Designing a minibinder against shikimate kinase

A leucine near the end of the target's last helix offers a hydrophobic foothold, with acidic residues along the same helix and arginines in nearby loops. The target is shikimate kinase from Actinomycetes, and the binder is a helical minibinder of 93 residues. Every structure and binding effect here is computed, not measured.

Target sequence: MTVNRKRIKSRPAAVLIGFMGAGKSTVGKLVAELLGVDFVDADEEIVRVVGRSIPEIFAEDGAPAFRDIERRVVLDLLTRGGVVSLGGGAVMTTAIADALAEHRVVYLSIDPAEGYARAQGSDRPLLAGEDPETRYRELLNERHDTYAGLATVAVDAGAGSAEQVADAVVAALADYLIPERNFP

Starting design: EEEEEEERRRRREVRFKIVKKKAEIVIEQFEEFIQEAEDGGRRSPEAQAILREAEEIFEELKEARRSPESSDKAILRLIVRFALAIEEIEEED

Structure prediction before any mutation:
Amino acid sequence: MTVNRKRIKSRPAAVLIGFMGAGKSTVGKLVAELLGVDFVDADEEIVRVVGRSIPEIFAEDGAPAFRDIERRVVLDLLTRGGVVSLGGGAVMTTAIADALAEHRVVYLSIDPAEGYARAQGSDRPLLAGEDPETRYRELLNERHDTYAGLATVAVDAGAGSAEQVADAVVAALADYLIPERNFP
Amino acid sequence: EEEEEEERRRRREVRFKIVKKKAEIVIEQFEEFIQEAEDGGRRSPEAQAILREAEEIFEELKEARRSPESSDKAILRLIVRFALAIEEIEEED
Repeated sequence: MTVNRKRIKSRPAAVLIGFMGAGKSTVGKLVAELLGVDFVDADEEIVRVVGRSIPEIFAEDGAPAFRDIERRVVLDLLTRGGVVSLGGGAVMTTAIADALAEHRVVYLSIDPAEGYARAQGSDRPLLAGEDPETRYRELLNERHDTYAGLATVAVDAGAGSAEQVADAVVAALADYLIPERNFP
Repeated sequence: EEEEEEERRRRREVRFKIVKKKAEIVIEQFEEFIQEAEDGGRRSPEAQAILREAEEIFEELKEARRSPESSDKAILRLIVRFALAIEEIEEED
């Protein structure tokens, strides 16, 4: 007899959002380990499903096609268990932002200077150009209110090691689930 | 410098008390949940499997709360795992 697991795991334990350089995948993997569940990076899932890198999808098919693929992949991931990390721009898609209202969303915030330092080693189209640090800071500032508004909880990704940040995520989830104001 | 270490110690003590209180609340909620399950025969096999998992987490939580060697982090992890398991049972039923 095969057990149907779809009914048991109908949504993620946590959905991590935040800008590039915040460490969503590293922290997300650690949180998943701590909670005993699987981890999925939405950008990696897109690459797996499409069979092309994200820069290739942008170059060959364009940004609208990428966003449509991203929307479909993310909405599917939100129907499954585990811990999911989203690409930094995913929340700017209205359908994704609307779906997140029903989920435990963790915003990994980061100081712009530190986030830029971490992101420099990546091949990201958003950082191409003459002054990538200024561009990074501008984009993060533009998106911060969106991340904060969608979040169930927010955690400072710059507050320590990835392990310390993952512990803080678990603590924030516990505070959300059993808030102090409900103590007798 | 000595004042800073004392302040850190006090903060740890306060956090530990809060974590223990969260554990107590979870333990009480589960004991009530189990009593209701014993009174009813409404659980599917899938819900029963998740309940057994939740009972294992519950026993670990009770042991962690009693042990002076348990960390705040271990207790918080068990609280989250337990709350997620109970949520899943409620969705099934």

That leucine is the target's L177. Binder helix 3 lies across it and its neighbours, while helix 1 meets the target's C-terminal tail. Each candidate is made from the working design, the best one so far.

1. Binder K22, in helix 1, forms a salt bridge with target D175, hydrogen-bonds to the I178 backbone, and rests against I178 and F183. What does K22I do to binding? Predicted binding becomes much weaker, and the mutation is dropped. Isoleucine still touches I178 and F183 but makes neither polar contact, and binder I18 and I25 each lose a partner. The charged tip of lysine probably helps hold this helix against the tail.

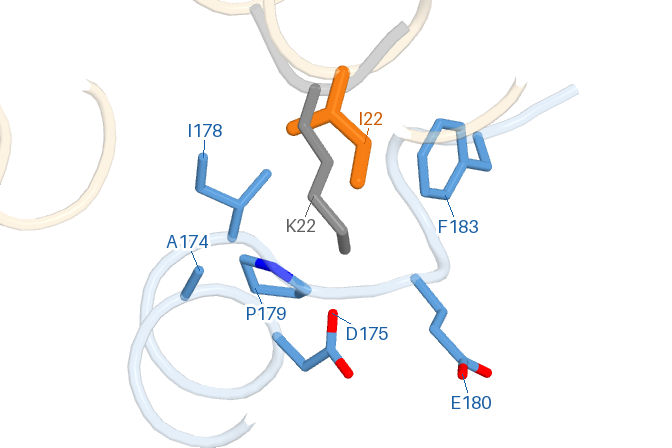
K22I near target D175, I178 and F183, with the old side chain gray, the new one orange and target residues blue. Each close-up shows one of several predicted models, with close polar atoms joined by dashes; the description keeps to bonds found in a majority of the models.

2. Binder E92, at the end of helix 3, pairs with target R7. Is binding preserved in the E92D variant? Yes, essentially, by prediction, and the working design stays as it is. The shorter aspartate finds no lasting partner, which suggests that this salt bridge contributes little.

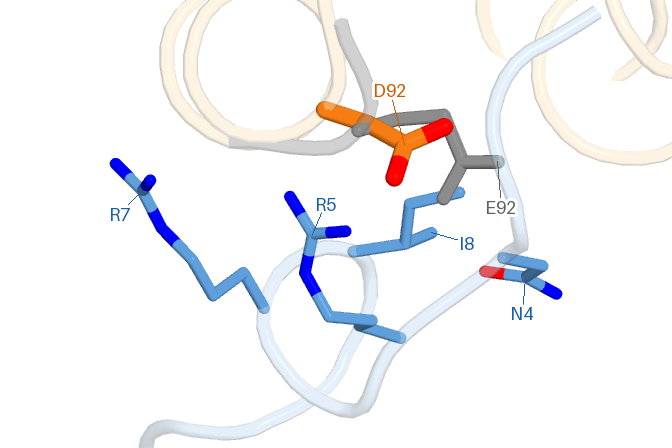
E92D beside target R5, R7 and I8.

3. Binder L76, in helix 3, sits against target A171. Is binding better after L76P, or not? Not better; it is predicted to be about the same, so leucine stays. Proline keeps the A171 contact, and binder I79 reaches target A174. Its place early in the helix may make proline tolerable. Notice that binder K22 loses its backbone hydrogen bond here at no evident cost.

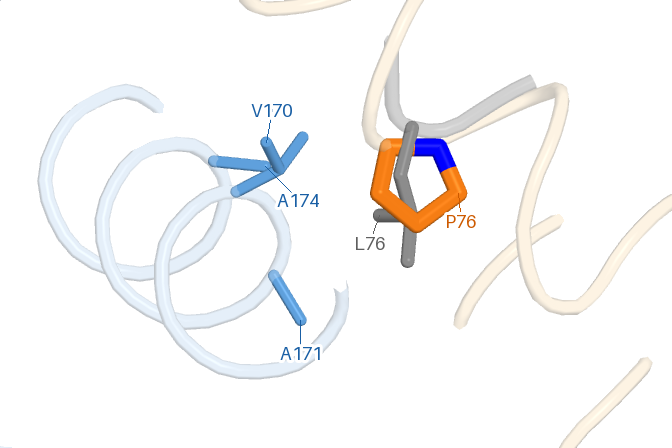
L76P with target V170, A171 and A174.

4. Binder V80, in helix 3, nestles among target L35, L173, A174 and L177. Binder Q29 in helix 1 only grazes target I178, as E46 in helix 2 does the target's N-terminus. What follows from Q29I+E46D+V80I? Binding is predicted to be far weaker, and the candidate is discarded. No reliable bound arrangement emerges, so the new contacts are unknown. Isoleucine may overfill the space that valine occupies, but the three mutations cannot be separated.

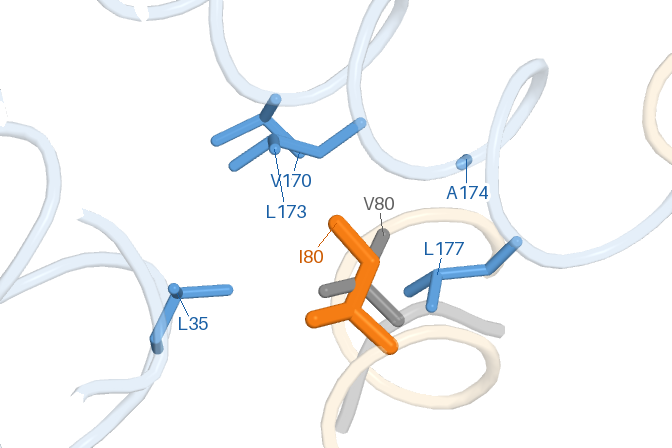
V80I among target L35, L173, A174 and L177.

5. Binder E91, late in helix 3, hydrogen-bonds to target S10. Does binding survive E91A? It survives and improves in the prediction, so E91A enters the working design. Alanine has no persistent target contact, while binder L76 gains one with target A174. Alanine's preference for helices, or one less charge in an acidic stretch, may help; the contacts alone do not settle it.

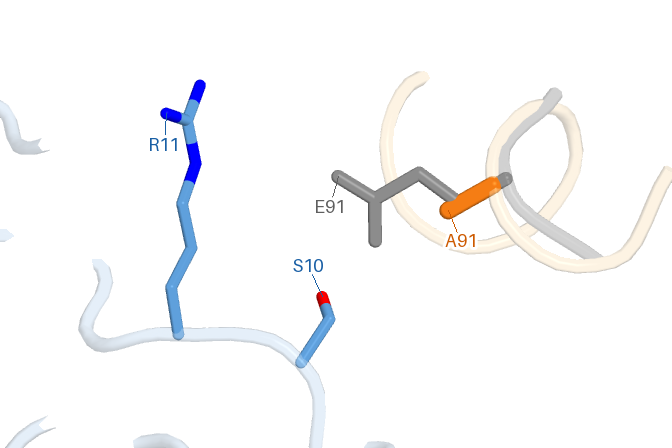
E91A beside target S10 and R11.

6. Binder K73, in helix 3, makes a salt bridge with target D167, whereas binder E56 (helix 2) and A85 (helix 3) have no regular target partner. Does E56K+K73Y+A85M improve binding? No, computed binding is worse, and none of the three is kept. Tyrosine touches D167 without pairing charges, and K56 and M85 stay off the target. Binder E92 gains a hydrogen bond to the target's I8 backbone, but binder K21 and L76 each lose a contact. The cost could come from any of the mutations.

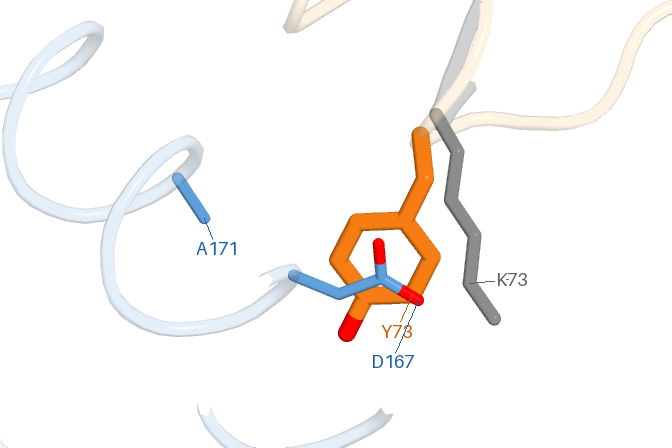
K73Y with target D167 and A171.

7. In helix 1, binder K21 leans on target F183 and P184, K22 holds target D175 and I178, and E6 has no stable contact. What is the consequence of E6S+K21P+K22I? Predicted binding falls sharply, and the working design stands. S6 and P21 hold nothing, I22 only brushes the tail, and binder I25 lets go of target I178 and F183. K22I is already costly alone, and a proline within the helix may add to the damage.

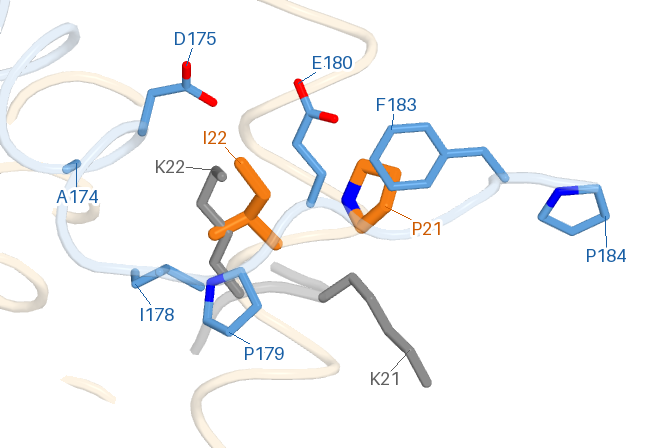
K21P and K22I near target D175, I178, F183 and P184.

8. In helix 3, binder R77 touches target L34 and binder E88 touches target I8, while E46 in helix 2 has no steady partner. Is binding preserved with E46R+R77V+E88Q? Yes, it is predicted to be essentially preserved, though the candidate is not adopted. Valine still meets L34, and neither R46 nor Q88 settles on the target. The L34 contact seems to need only a nonpolar surface, which either side chain can supply.

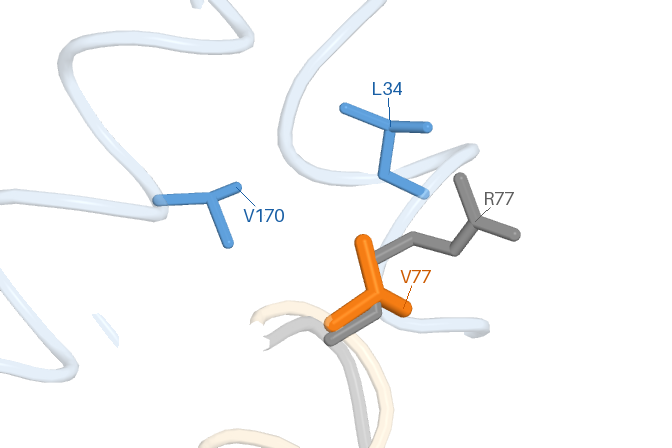
R77V beside target L34 and V170.

9. Return to binder K21, lying against target F183 and P184. Is binding better after K21P alone? No, it is predicted to be far worse, and lysine stays. Proline loses both contacts and the binder shifts on the target. Because proline lacks the backbone NH that a helix uses for hydrogen bonding, distortion of helix 1 is a likely cause.

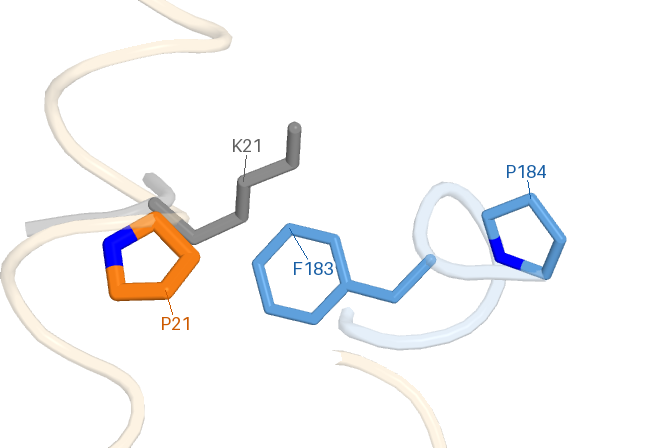
K21P with target F183 and P184.

10. In helix 3, binder L76 contacts target A171 and A174, and binder A83 contacts target L177; R15 in helix 1 has no lasting contact. How does R15Y+L76H+A83F affect binding? Predicted binding becomes stronger, and this is the new working design. F83 spans target L177, I178 and P179, H76 adds target V170, and Y15 just skims A171. The binder repositions, bringing its I79 onto A174 and taking its I18 and K21 off target F183. Broader coverage of the hydrophobic patch plausibly explains the gain, although no single mutation can claim it.

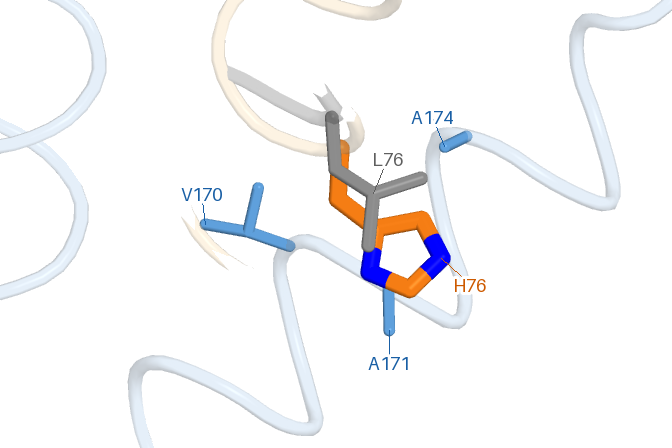
L76H against target V170, A171 and A174.

11. Binder Q29 now touches target P179, E53 in helix 2 pairs with target R5, and R77 remains on target L34. Does binding hold up under Q29M+E53P+R77H? No, it is reduced in the prediction, and the candidate is set aside. M29 keeps P179 and H77 touches both L34 and target V170, but P53 loses R5, and as the binder moves its H76 leaves V170. A proline disturbing helix 2 is one plausible cause.

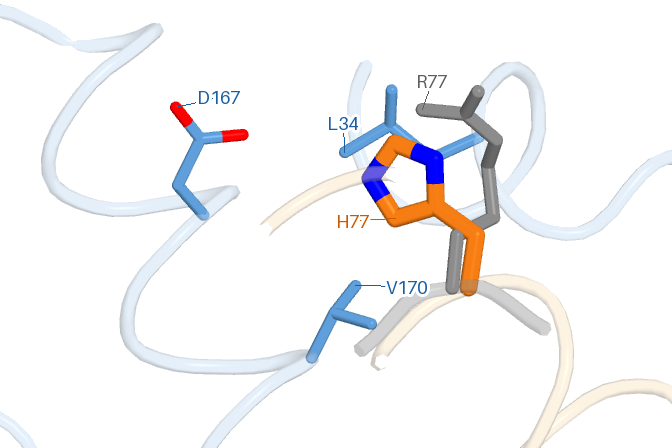
R77H near target L34, D167 and V170.

12. Along helix 3, binder K73 now touches target D167 without a salt bridge, R77 meets target L34, and E88 pairs with target R5 and R7. Is K73R+R77V+E88Q an improvement, or not? It is not; predicted binding is about unchanged, and the working design stays. R73 forms a salt bridge with D167 and joins V77 on L34, while Q88 hardly reaches R5. Either gains and losses cancel, or these charge pairs matter little.

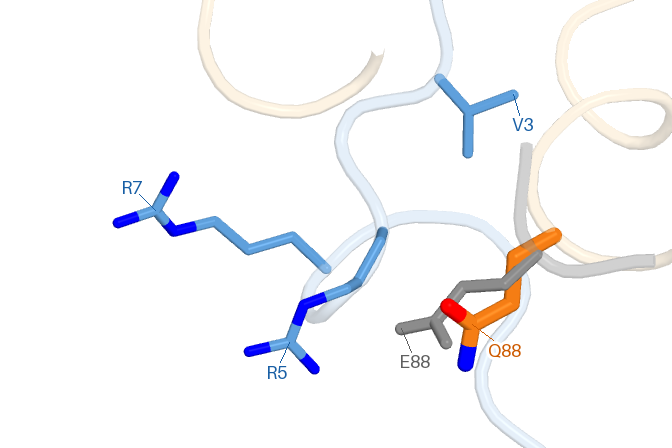
E88Q beside target V3, R5 and R7.

13. Consider again the salt bridge from binder E53 to target R5. What consequence does E53S have? Practically none for computed binding, and glutamate is retained. Serine loses the bridge, and the binder resettles with its K22 on target F183 and its I79 on target I178. The bridge looks dispensable, so its loss alone is unlikely to explain candidate 11.

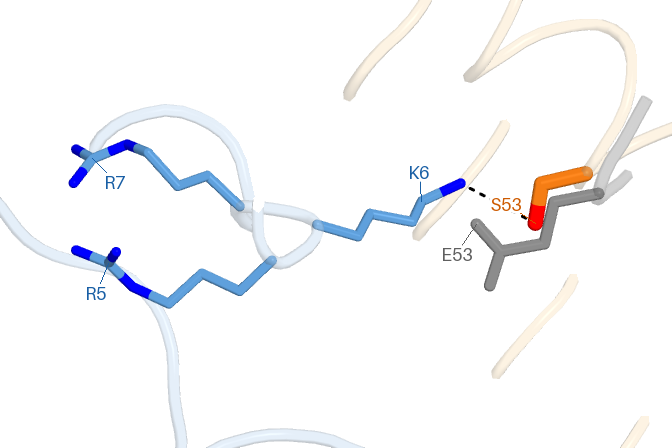
E53S with target R5, K6 and R7.

14. Binder I50, in helix 2, grazes target R7; in helix 3, L84 rests on target A13 and E88 pairs with target R5 and R7. Is binding preserved in I50L+L84Y+E88I? Yes, essentially, as modelled, and the mutations are not carried forward. In a shifted complex, Y84 hydrogen-bonds to the backbone of target R11, A13 and G82, I88 meets target I8 and S10, and L50 remains marginal. The new hydrogen bonds may only repay the cost of taking polar groups out of water.

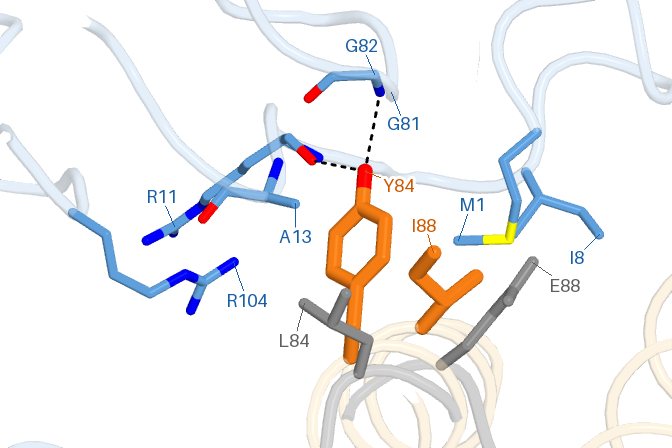
L84Y and E88I among target I8, R11, A13 and G82.

15. Binder I25, in helix 1, now makes only glancing contact with target I178. Is binding better after I25V? Not better; the prediction is about level, so isoleucine stays. Valine touches I178 just as lightly, and binder I79 gains a contact there. Trimming so peripheral a side chain apparently costs little.

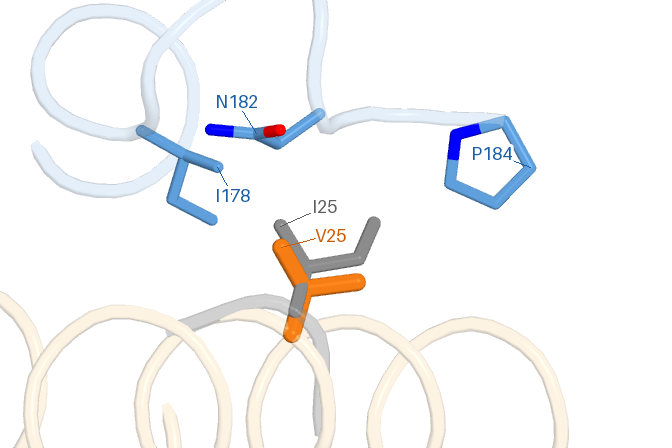
I25V near target I178, N182 and P184.

16. Binder F83 covers target L177, I178 and P179, while binder E53 pairs with target R5, and E88 with target R5 and R7. What does E53D+F83E+E88L do to binding? It becomes weaker by prediction, and the candidate is rejected. E83 keeps only L177, D53 loses its partner, and L88 touches target S10. The binder shifts, regaining helix 1 contacts with the tail while its H76 leaves target V170. Since other candidates give up the salt bridges at 53 and 88 without a net cost, the likeliest cause is a charge replacing the ring on a hydrophobic patch, though F83E is not tested alone.

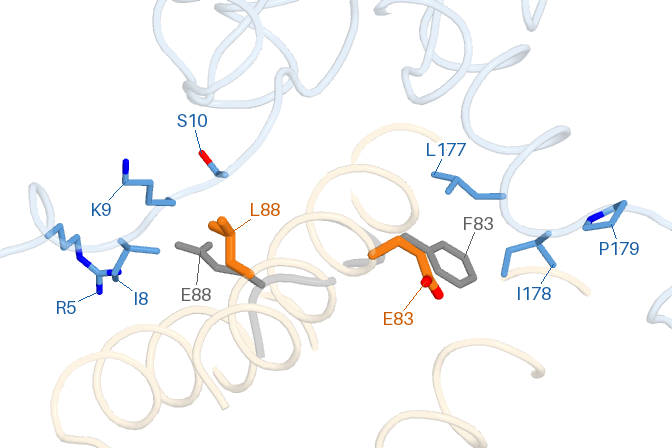
F83E and E88L with target R5, S10, L177, I178 and P179.

The best design overall is candidate 10, which carries R15Y+L76H+A83F+E91A and is predicted to bind far better than the start.

Final design: EEEEEEERRRRREVYFKIVKKKAEIVIEQFEEFIQEAEDGGRRSPEAQAILREAEEIFEELKEARRSPESSDKAIHRLIVRFFLAIEEIEAED

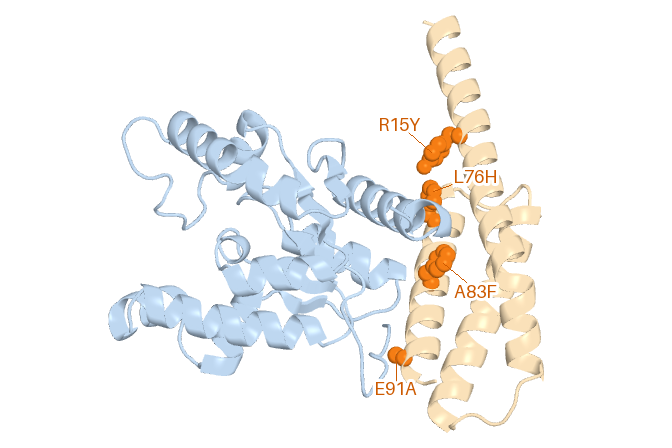
The final complex, with the target pale blue, the binder pale orange and the side chains that differ from the start as orange spheres.

So what does this target want from a binder? The predictions favor a helix 3 that covers the nonpolar surface formed by target L34, L35 and the stretch from V170 to P179. Binder V80 sits at its centre, with I79 and L84 nearby, and the best combination has rings at 76 and 83, introduced together with Y15. Alanine is favored over glutamate at binder position 91. In helix 1, the predictions favor lysine at 22, paired with target D175. Binder E87 pairs with target R11 and R104 in both the starting and final designs, although its importance is untested.

The salt bridges from binder positions 53, 88 and 92 appear negotiable, and extra hydrogen bonds from 84 bring no evident gain. The predictions argue most clearly against proline at 21 and isoleucine at 22. More tentatively, because other mutations accompany them, they also discourage extra bulk at 80, proline at 53 and a negative charge at 83.